Side-chain changes in a nanobody modelled against a peptidylprolyl isomerase

The target is a peptidylprolyl isomerase from Vulcanimicrobiota bacterium, possibly a single domain of it.

Target sequence: MLEKAVAPQVKVSDADVKAYFDKNHALFDKPEQVKARHILVADAKTAQTVLAKLKADASDANWLALAKQYSTDPSTKDKGGDLGYFGRGQMVPAFQDAAFGAKVGQIVGPVKSPFGYHVIQVEDKKPATKATFANTKDQIKTQLTQQQEAQQVPLFLQQLRSNAKIDVSDDRYKDAFPPPVTPAPVTSTAPAPAATK

Starting nanobody, numbered sequentially along the chain: QVQLQESGGGLVQAGGSLRLSCAASGSELSRNVITWYRQAPGKQREWVATMSSGGEIEYASSVEGRFTLSRDNAKNTVYLQMNSLKPEDTAVYYCNLWYGRGEYWGQGTQVTVSS

This is the structural model for those sequences.
């Protein structure tokens, strides 16, 4: 008999997936994200100098050189000021508003923050996406099925089985997996993101 | 060497209060930028509050009006007073120090707010 029939669809029905989504849909939303780089300096005059130099030559090589030369941000000065992607709530308000308000490719500044003055370039933007049942159901079903195959059923998912009137007398599937979450950072001595400057 | 030690975390019921401390050695907090971050399991690290070297304070909108950042220069310690705590405040709280050209982190203190 087929392996797919053993992956117990009776244990993880479409109703189970729907109930899980209805209760947990916000966990699958992806926030708006910005990818940016910055050079942080102590005073506005230096920031204006750096801004002028970057507007004249916005190459990665020049970002690398100027960040190493001018930036006081120890986390990014040797990486051309790279901050990677970040969402709202990760940076101080002035920096966040400038980065999310700029267009892709735009260099803005000086932006004053408690850390000094920033020159910021937005390199990319990812729009916020709201989870729908259609775009999450396969992921949810896979996660719930994997959890049941590992013979662990968290209390929440067991409630979903009870609400969907699923018979779980097949003992290895009495628990359900927890909601998917953004993984915690696995590192480090240098916290990401340093961009709260 | 600069070292930071957070303390004051624990378990508290919703509506309760905690005071976190960040004690520094090897630097003077009064001349530096001090930031609190927090991170819940599976979430990105969130900015909470910053005190500039001049003593100006900014708060994240999610905590403004409930959290108060203060400094005791004699003890070289920064405090985060957390009032009206909510379950969504549950996280590991990290103290961050910007000193000279360095950035330093404590090991974090767990705050758990039960319903």
């Amino acid at each position: 008999m087929l392996e797919k029939a053993v992956a117990p669809q009776v244990k993880v029905s479409d109703a189970d997936v729907k109930a899980y989504f209805d209760k947990n849909h916000a966990l699958f939303d992806k926030p708006e994200q910005v990818k940016a780089r910055h050079i942080l300096v102590a005073d506005a005059k230096t920031a204006q100098t750096v801004l002028a130099k970057l507007k004249a030559d916005a190459s990665d090589a020049n970002w690398l050189a100027l960040a190493k030369q001018y930036s006081t941000d120890p986390s990014t000065k040797d990486k051309g000021g790279d901050l990677g992607y970040f969402g709202r709530g990760q940076m101080v308000p002035a920096f966040q508003d400038a980065a999310f308000g700029a267009k892709v490719g735009q260099i803005v500044g000086p932006v004053k923050s408690p850390f000094g003055y920033h020159v910021i370039q937005v390199e990319d933007k990812k729009p916020a996406t709201k989870a729908t049942f259609a775009n999450t159901k396969d992921q949810i079903k896979t996660q719930l099925t994997q959890q049941q195959e590992a013979q662990q059923v968290p209390l929440f998912l067991q409630q979903l089985r009870s609400n969907a009137k699923i018979d779980v007398s097949d003992d290895r599937y009495k628990d359900a997996f927890p909601p998917p979450v953004t993984p915690a950072p696995v590192t480090s001595t240098a916290p990401a993101p340093a961009a709260t400057k | 060497q600069v070292q930071l030690q957070e303390s004051g975390g624990g378990l508290v019921q919703a509506g309760g209060s905690l005071r976190l401390s960040c004690a520094a050695s090897g630097s003077e907090l009064s001349r530096n930028v001090i930031t609190w971050y927090r991170q819940a399991p599976g979430k990105q690290r969130e900015w909470v509050a910053t005190m500039s070297s001049g003593g100006e304070i900014e708060y994240a909108s999610s905590v403004e009006g409930r959290f108060t950042l203060s400094r005791d220069n004699a003890k070289n310690t920064v405090y985060l007073q957390m009032n009206s705590l909510k379950p969504e405040d549950t996280a590991v709280y990290y103290c961050n120090l910007w000193y000279g050209r360095g950035e330093y982190w404590g090991q974090g203190t767990q705050v758990t707010v039960s319903s």

All structures and binding changes described here are computed predictions rather than measurements.

The first variant has leucine in place of Val33 in CDR1, aspartate in place of Ser52 and arginine in place of Glu58 in CDR2. Its predicted binding is far weaker than that of the starting design. All three original residues rest against target Pro114, and Val33 also meets target Phe115. The variant has no reliable placement, and the loss cannot be assigned to any one change. The starting design remains the current lead.

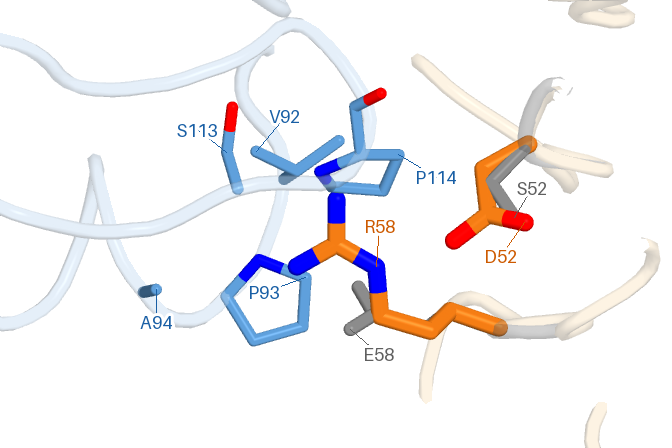
Arg58 and Asp52, overlaid on the earlier pose near target Pro93, Ser113 and Pro114, with old side chains gray, new ones orange and target residues blue. In every panel, a dashed line is a polar contact in that particular model; some don't hold up in repeat predictions, and the text doesn't count them.

Bearing aspartate in place of Glu103 in CDR3, the binder is predicted to bind with about the same strength. The glutamate forms a salt bridge with target Lys197 and a hydrogen bond to target Ser75, but lies near the like charge of target Asp73. In a shifted pose, the shorter aspartate keeps only the salt bridge, and binder Ser52 leaves target Pro114. Relief from repulsion may offset these losses. The change is not kept.

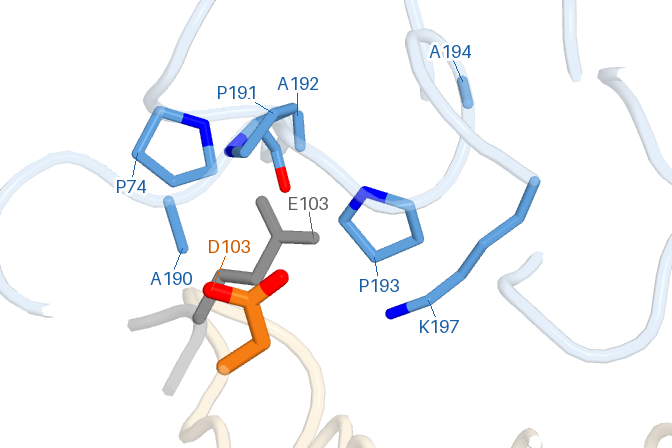
Aspartate in place of Glu103, near target Pro74, Pro193 and Lys197.

With glutamate in place of Arg101 in CDR3, the modelled interaction is essentially unaffected. The arginine hydrogen-bonds to the backbone of target Ser71 but sits close to the positive target Lys77, whereas the glutamate only grazes target Pro74. As the pose shifts, binder Thr50 gains target Phe115, while binder Val33, Trp47 and Glu103 lose target Pro114, Met91 and Ser75, respectively. The arginine appears dispensable, but the current lead stands.

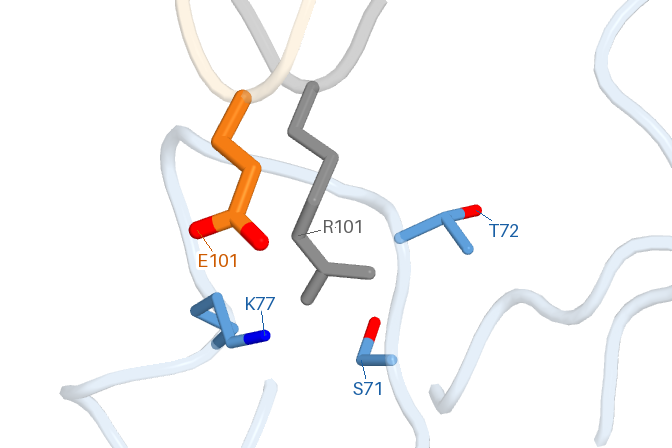
Glutamate in place of Arg101, with target Ser71, Thr72 and Lys77.

Following the introduction of isoleucine in place of Thr35 in CDR1, the binder is expected to bind much more weakly. The threonine only brushes target Phe115, and the variant finds no dependable pose. A larger side chain without the hydroxyl may fit poorly here, so Thr35 stays.

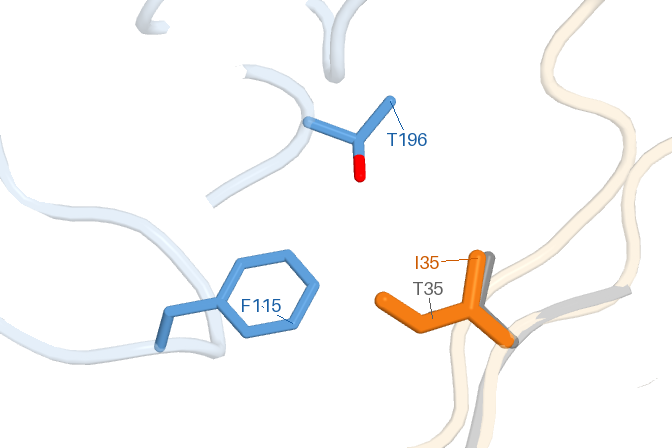
Isoleucine in place of Thr35, overlaid on the earlier pose with target Phe115 and Thr196.

For glycine in place of Arg31 in CDR1, the predicted verdict is improved binding. Neither residue makes a lasting contact with the target. The pose moves, bringing binder Thr50 onto target Phe115 and taking binder Val33 off target Pro114. The same exchange accompanied Glu101 without benefit, so the contacts do not explain the gain; added loop flexibility is one possibility. This variant becomes the current lead.

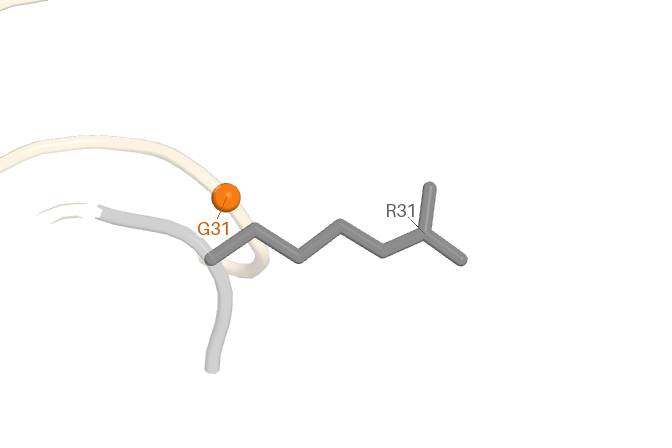
Glycine in place of Arg31, with no target residue close enough to be drawn.

The next variant combines tryptophan in place of Thr35, leucine in place of Ser52 and histidine in place of Trp98 in CDR3. Its computed binding is far weaker than that of the current lead. Binder Trp98 had spread across target Leu40, Asp73, Pro74, Phe115 and Lys197, and no credible pose survives. A smaller, more polar ring there could be responsible, as could added bulk beside target Phe115 or Pro114. None of the changes is retained.

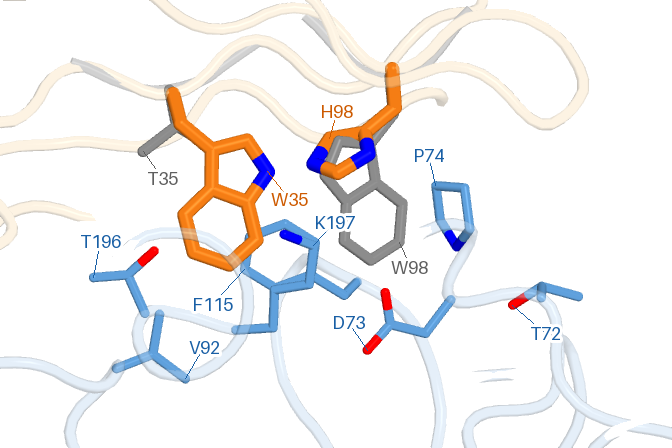
His98 and Trp35, overlaid on the earlier pose with target Asp73, Pro74, Phe115, Thr196 and Lys197.

Bearing aspartate in place of Glu103, now alongside Gly31, the binder is predicted to bind much less strongly. In the current lead, the glutamate's only contact is the salt bridge to target Lys197, and the variant cannot be placed with confidence. Shortening the side chain may matter more in this pose, and a change tolerated in one background evidently need not be tolerated in another. Glu103 is kept.

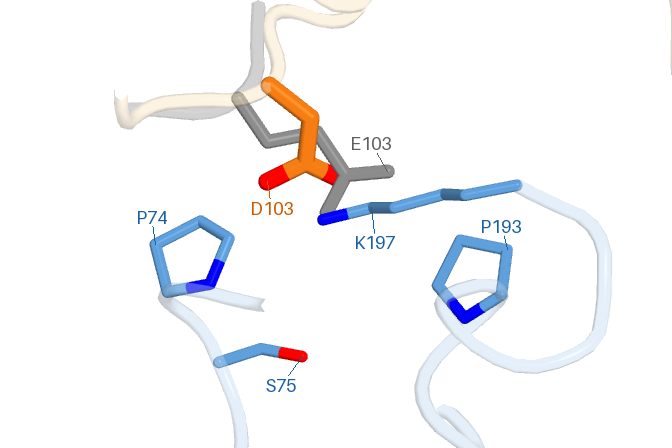
Aspartate in place of Glu103, with target Pro74, Ser75, Pro193 and Lys197.

With serine in place of Thr50 in CDR2, alanine in place of Ser52 and leucine in place of Glu103, the modelled interaction suffers greatly. No trustworthy pose emerges. The changes remove a methyl group from a residue lying against target Pro114 and Phe115, a hydroxyl beside target Pro114, and the charge paired with target Lys197. Their effects cannot be separated, and all are discarded.

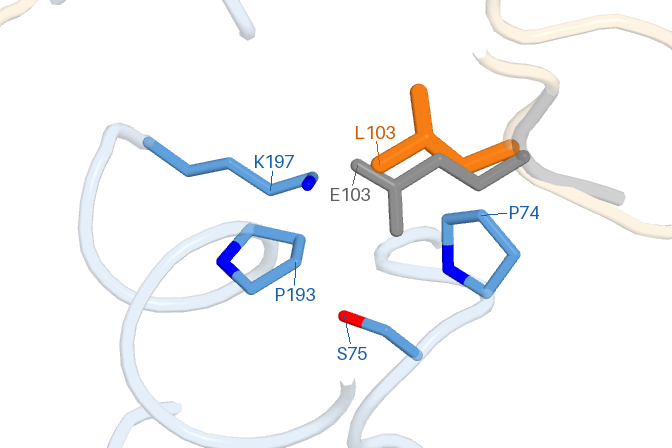
Leucine in place of Glu103, overlaid on the earlier pose with target Pro74, Ser75 and Lys197.

Following the introduction of leucine in place of Val33 on its own, the binder is expected to bind far more weakly. The valine sits against target Phe115, while the leucine variant has no settled placement. Both side chains are hydrophobic, which suggests that length and branching matter here. Val33 stays.

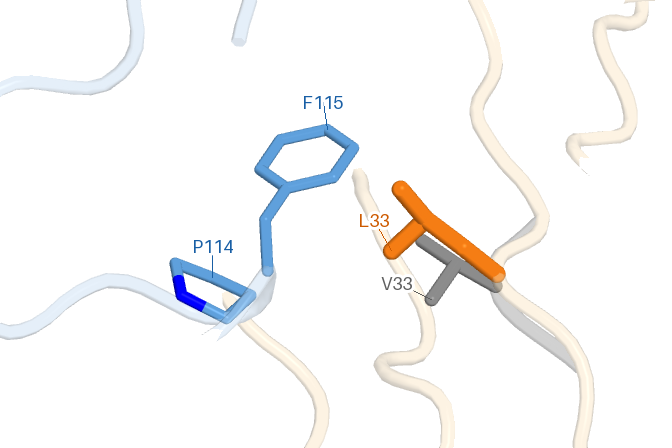
Leucine in place of Val33, overlaid on the earlier pose with target Pro114 and Phe115.

For valine in place of Ser52, the predicted verdict is greatly worsened binding. The serine lies against target Pro114, and the variant yields no convincing complex. Although a proline ring might seem to invite a hydrophobic partner, this position may need a polar group or may not accommodate branching so near the backbone. The current lead is unchanged.

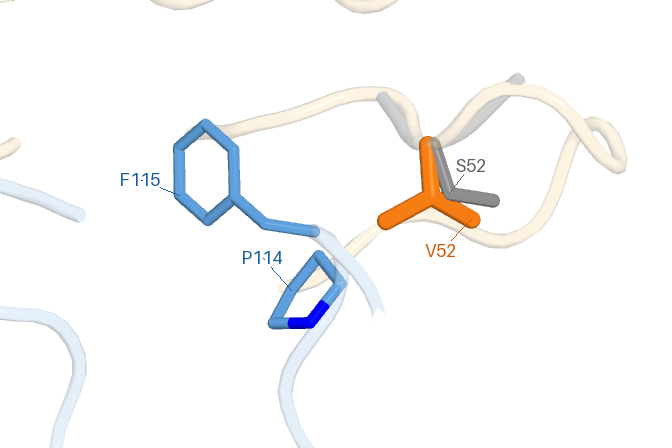
Valine in place of Ser52, overlaid on the earlier pose with target Pro114 and Phe115.

The variant with glutamine in place of Trp98 has far weaker predicted binding than the current lead. Its placement is uncertain once the tryptophan no longer covers target Leu40, Pro74, Phe115 and their neighbours. A flexible, polar amide is probably a poor substitute for an aromatic face on this partly nonpolar patch. The change is dropped.

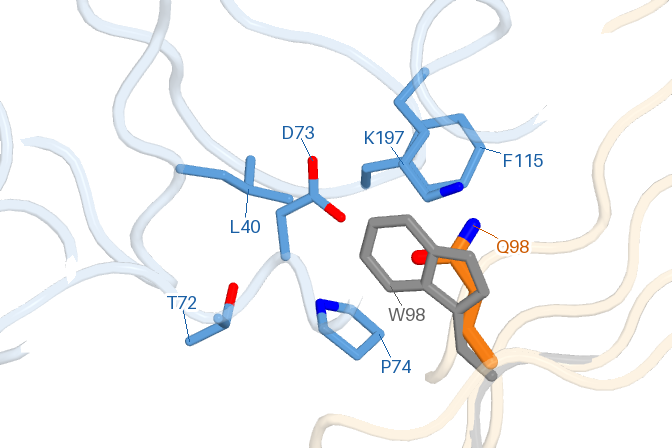
Glutamine in place of Trp98, overlaid on the earlier pose with target Leu40, Asp73, Pro74, Phe115 and Lys197.

Bearing aspartate in place of Glu58, the binder is predicted to bind less strongly. Both residues lie against target Pro114 and carry the same charge, so the contacts offer no clear explanation. The extra methylene of glutamate may simply fit the ring better. Glu58 is retained.

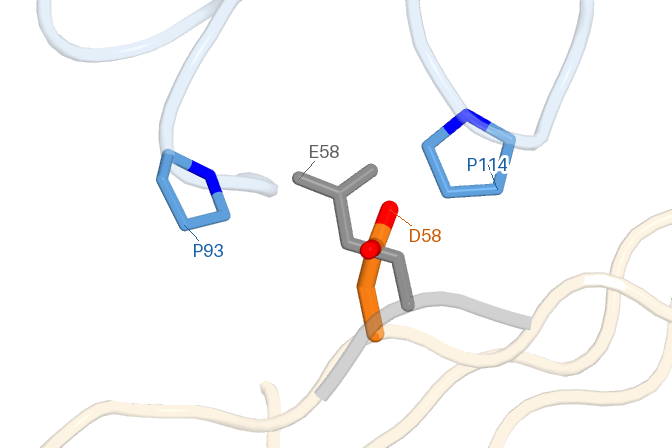
Aspartate in place of Glu58, with target Pro93 and Pro114.

With aspartate in place of Ser52 as the only change, the modelled interaction benefits. The aspartate stays against target Pro114, while the pose shifts and binder Glu58 loses contact with that proline. No new bond accounts for the gain, though together with the valine result it suggests a preference for a small polar residue. It also hints that the first variant's loss came from its other changes, albeit in a different background. This variant becomes the current lead.

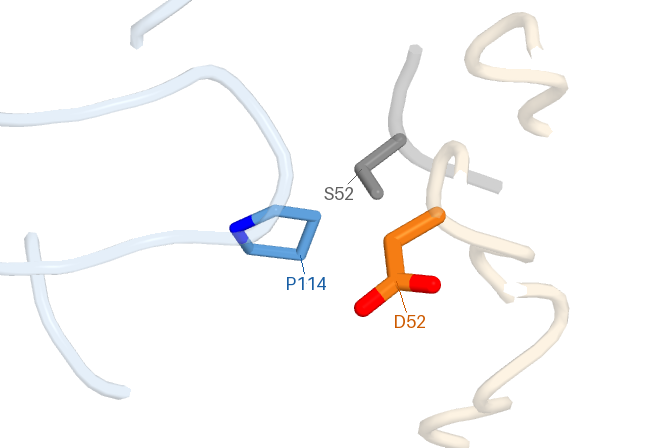
Aspartate in place of Ser52, beside target Pro114.

Following the introduction of arginine in place of Ser53 in CDR2, phenylalanine in place of Trp98 and aspartate in place of Arg101, the binder is expected to bind more strongly. The serine made no stable contact, whereas Arg53 hydrogen-bonds to the backbone of target Phe115. Phe98 keeps an aromatic ring against target Pro74 and Phe115, giving up target Leu40 and Asp73 but meeting target Lys197. Asp101 only skims target Pro74, yet removes the positive charge near target Lys77, and binder Trp47 gains contact with target Met91. No single change can be credited, and all three pass into the current lead.

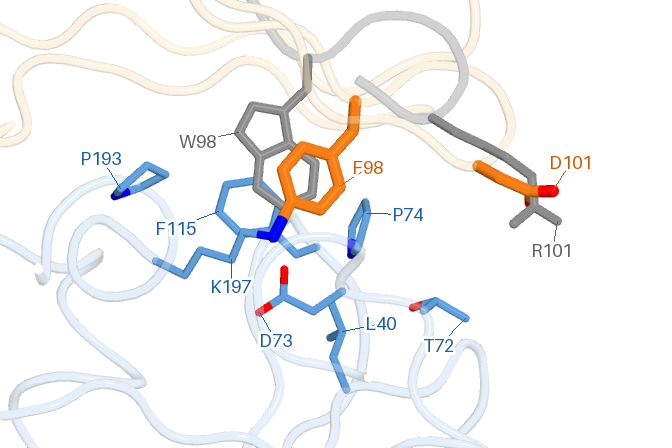
Phe98 and Asp101, with target Leu40, Asp73, Pro74, Phe115 and Lys197.

For glycine in place of Val33, the predicted verdict is much worse binding. Glycine leaves no side chain to meet target Phe115, and no reliable pose remains. Since leucine also fared badly, the site appears to need something close to valine's size and shape. The change is not adopted.

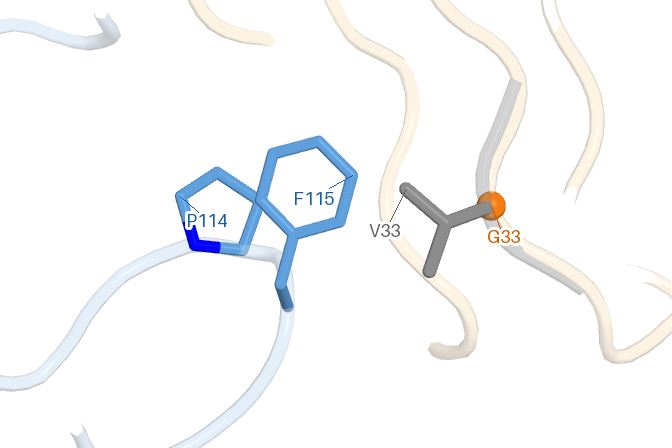
Glycine in place of Val33, overlaid on the earlier pose with target Pro114 and Phe115.

The best design carries Gly31, Asp52, Arg53, Phe98 and Asp101. It has a confidently modelled interface and far stronger predicted binding than the starting nanobody.

Its sequence is: QVQLQESGGGLVQAGGSLRLSCAASGSELSGNVITWYRQAPGKQREWVATMDRGGEIEYASSVEGRFTLSRDNAKNTVYLQMNSLKPEDTAVYYCNLFYGDGEYWGQGTQVTVSS

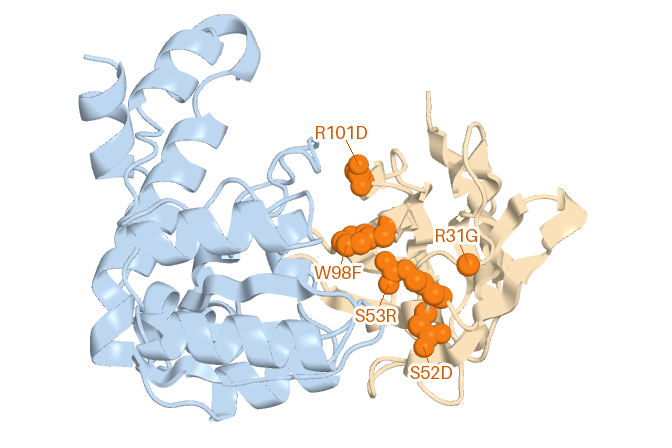
The whole final complex, with the target pale blue, the binder pale orange and the side chains that differ from the start as orange spheres.

The predictions favor a binder that fits closely around the target loop bearing Pro114 and Phe115. On the binder, this means valine at position 33, threonine at 50, a small polar residue at 52, preferably aspartate, and an aromatic ring at 98 against target Pro74 and Phe115. Arg53 adds a hydrogen bond to this loop, although its benefit, like those of Phe98 and Asp101, is seen only in combination. Glycine is preferred over arginine at binder position 31, away from the contact surface. Glutamate is the safer choice at binder positions 58 and 103, with Glu103 hydrogen-bonding to target Ser75 in the best design despite the nearby target Asp73.

The binder's framework supplies the rest of the modelled interface and was never varied. Its Trp47 forms a backbone hydrogen bond with target Gly89 and covers target Met91, Val92 and Pro93, its Tyr37 hydrogen-bonds to target Thr196, and its Gln44 and Arg45 meet target Gln90 and Ala192. The predictions argue against enlarging or removing the binder's side chain at 33, adding hydrophobic bulk at 35 or 52, replacing the ring at 98 with a polar amide, and shortening the glutamates at 58 and 103.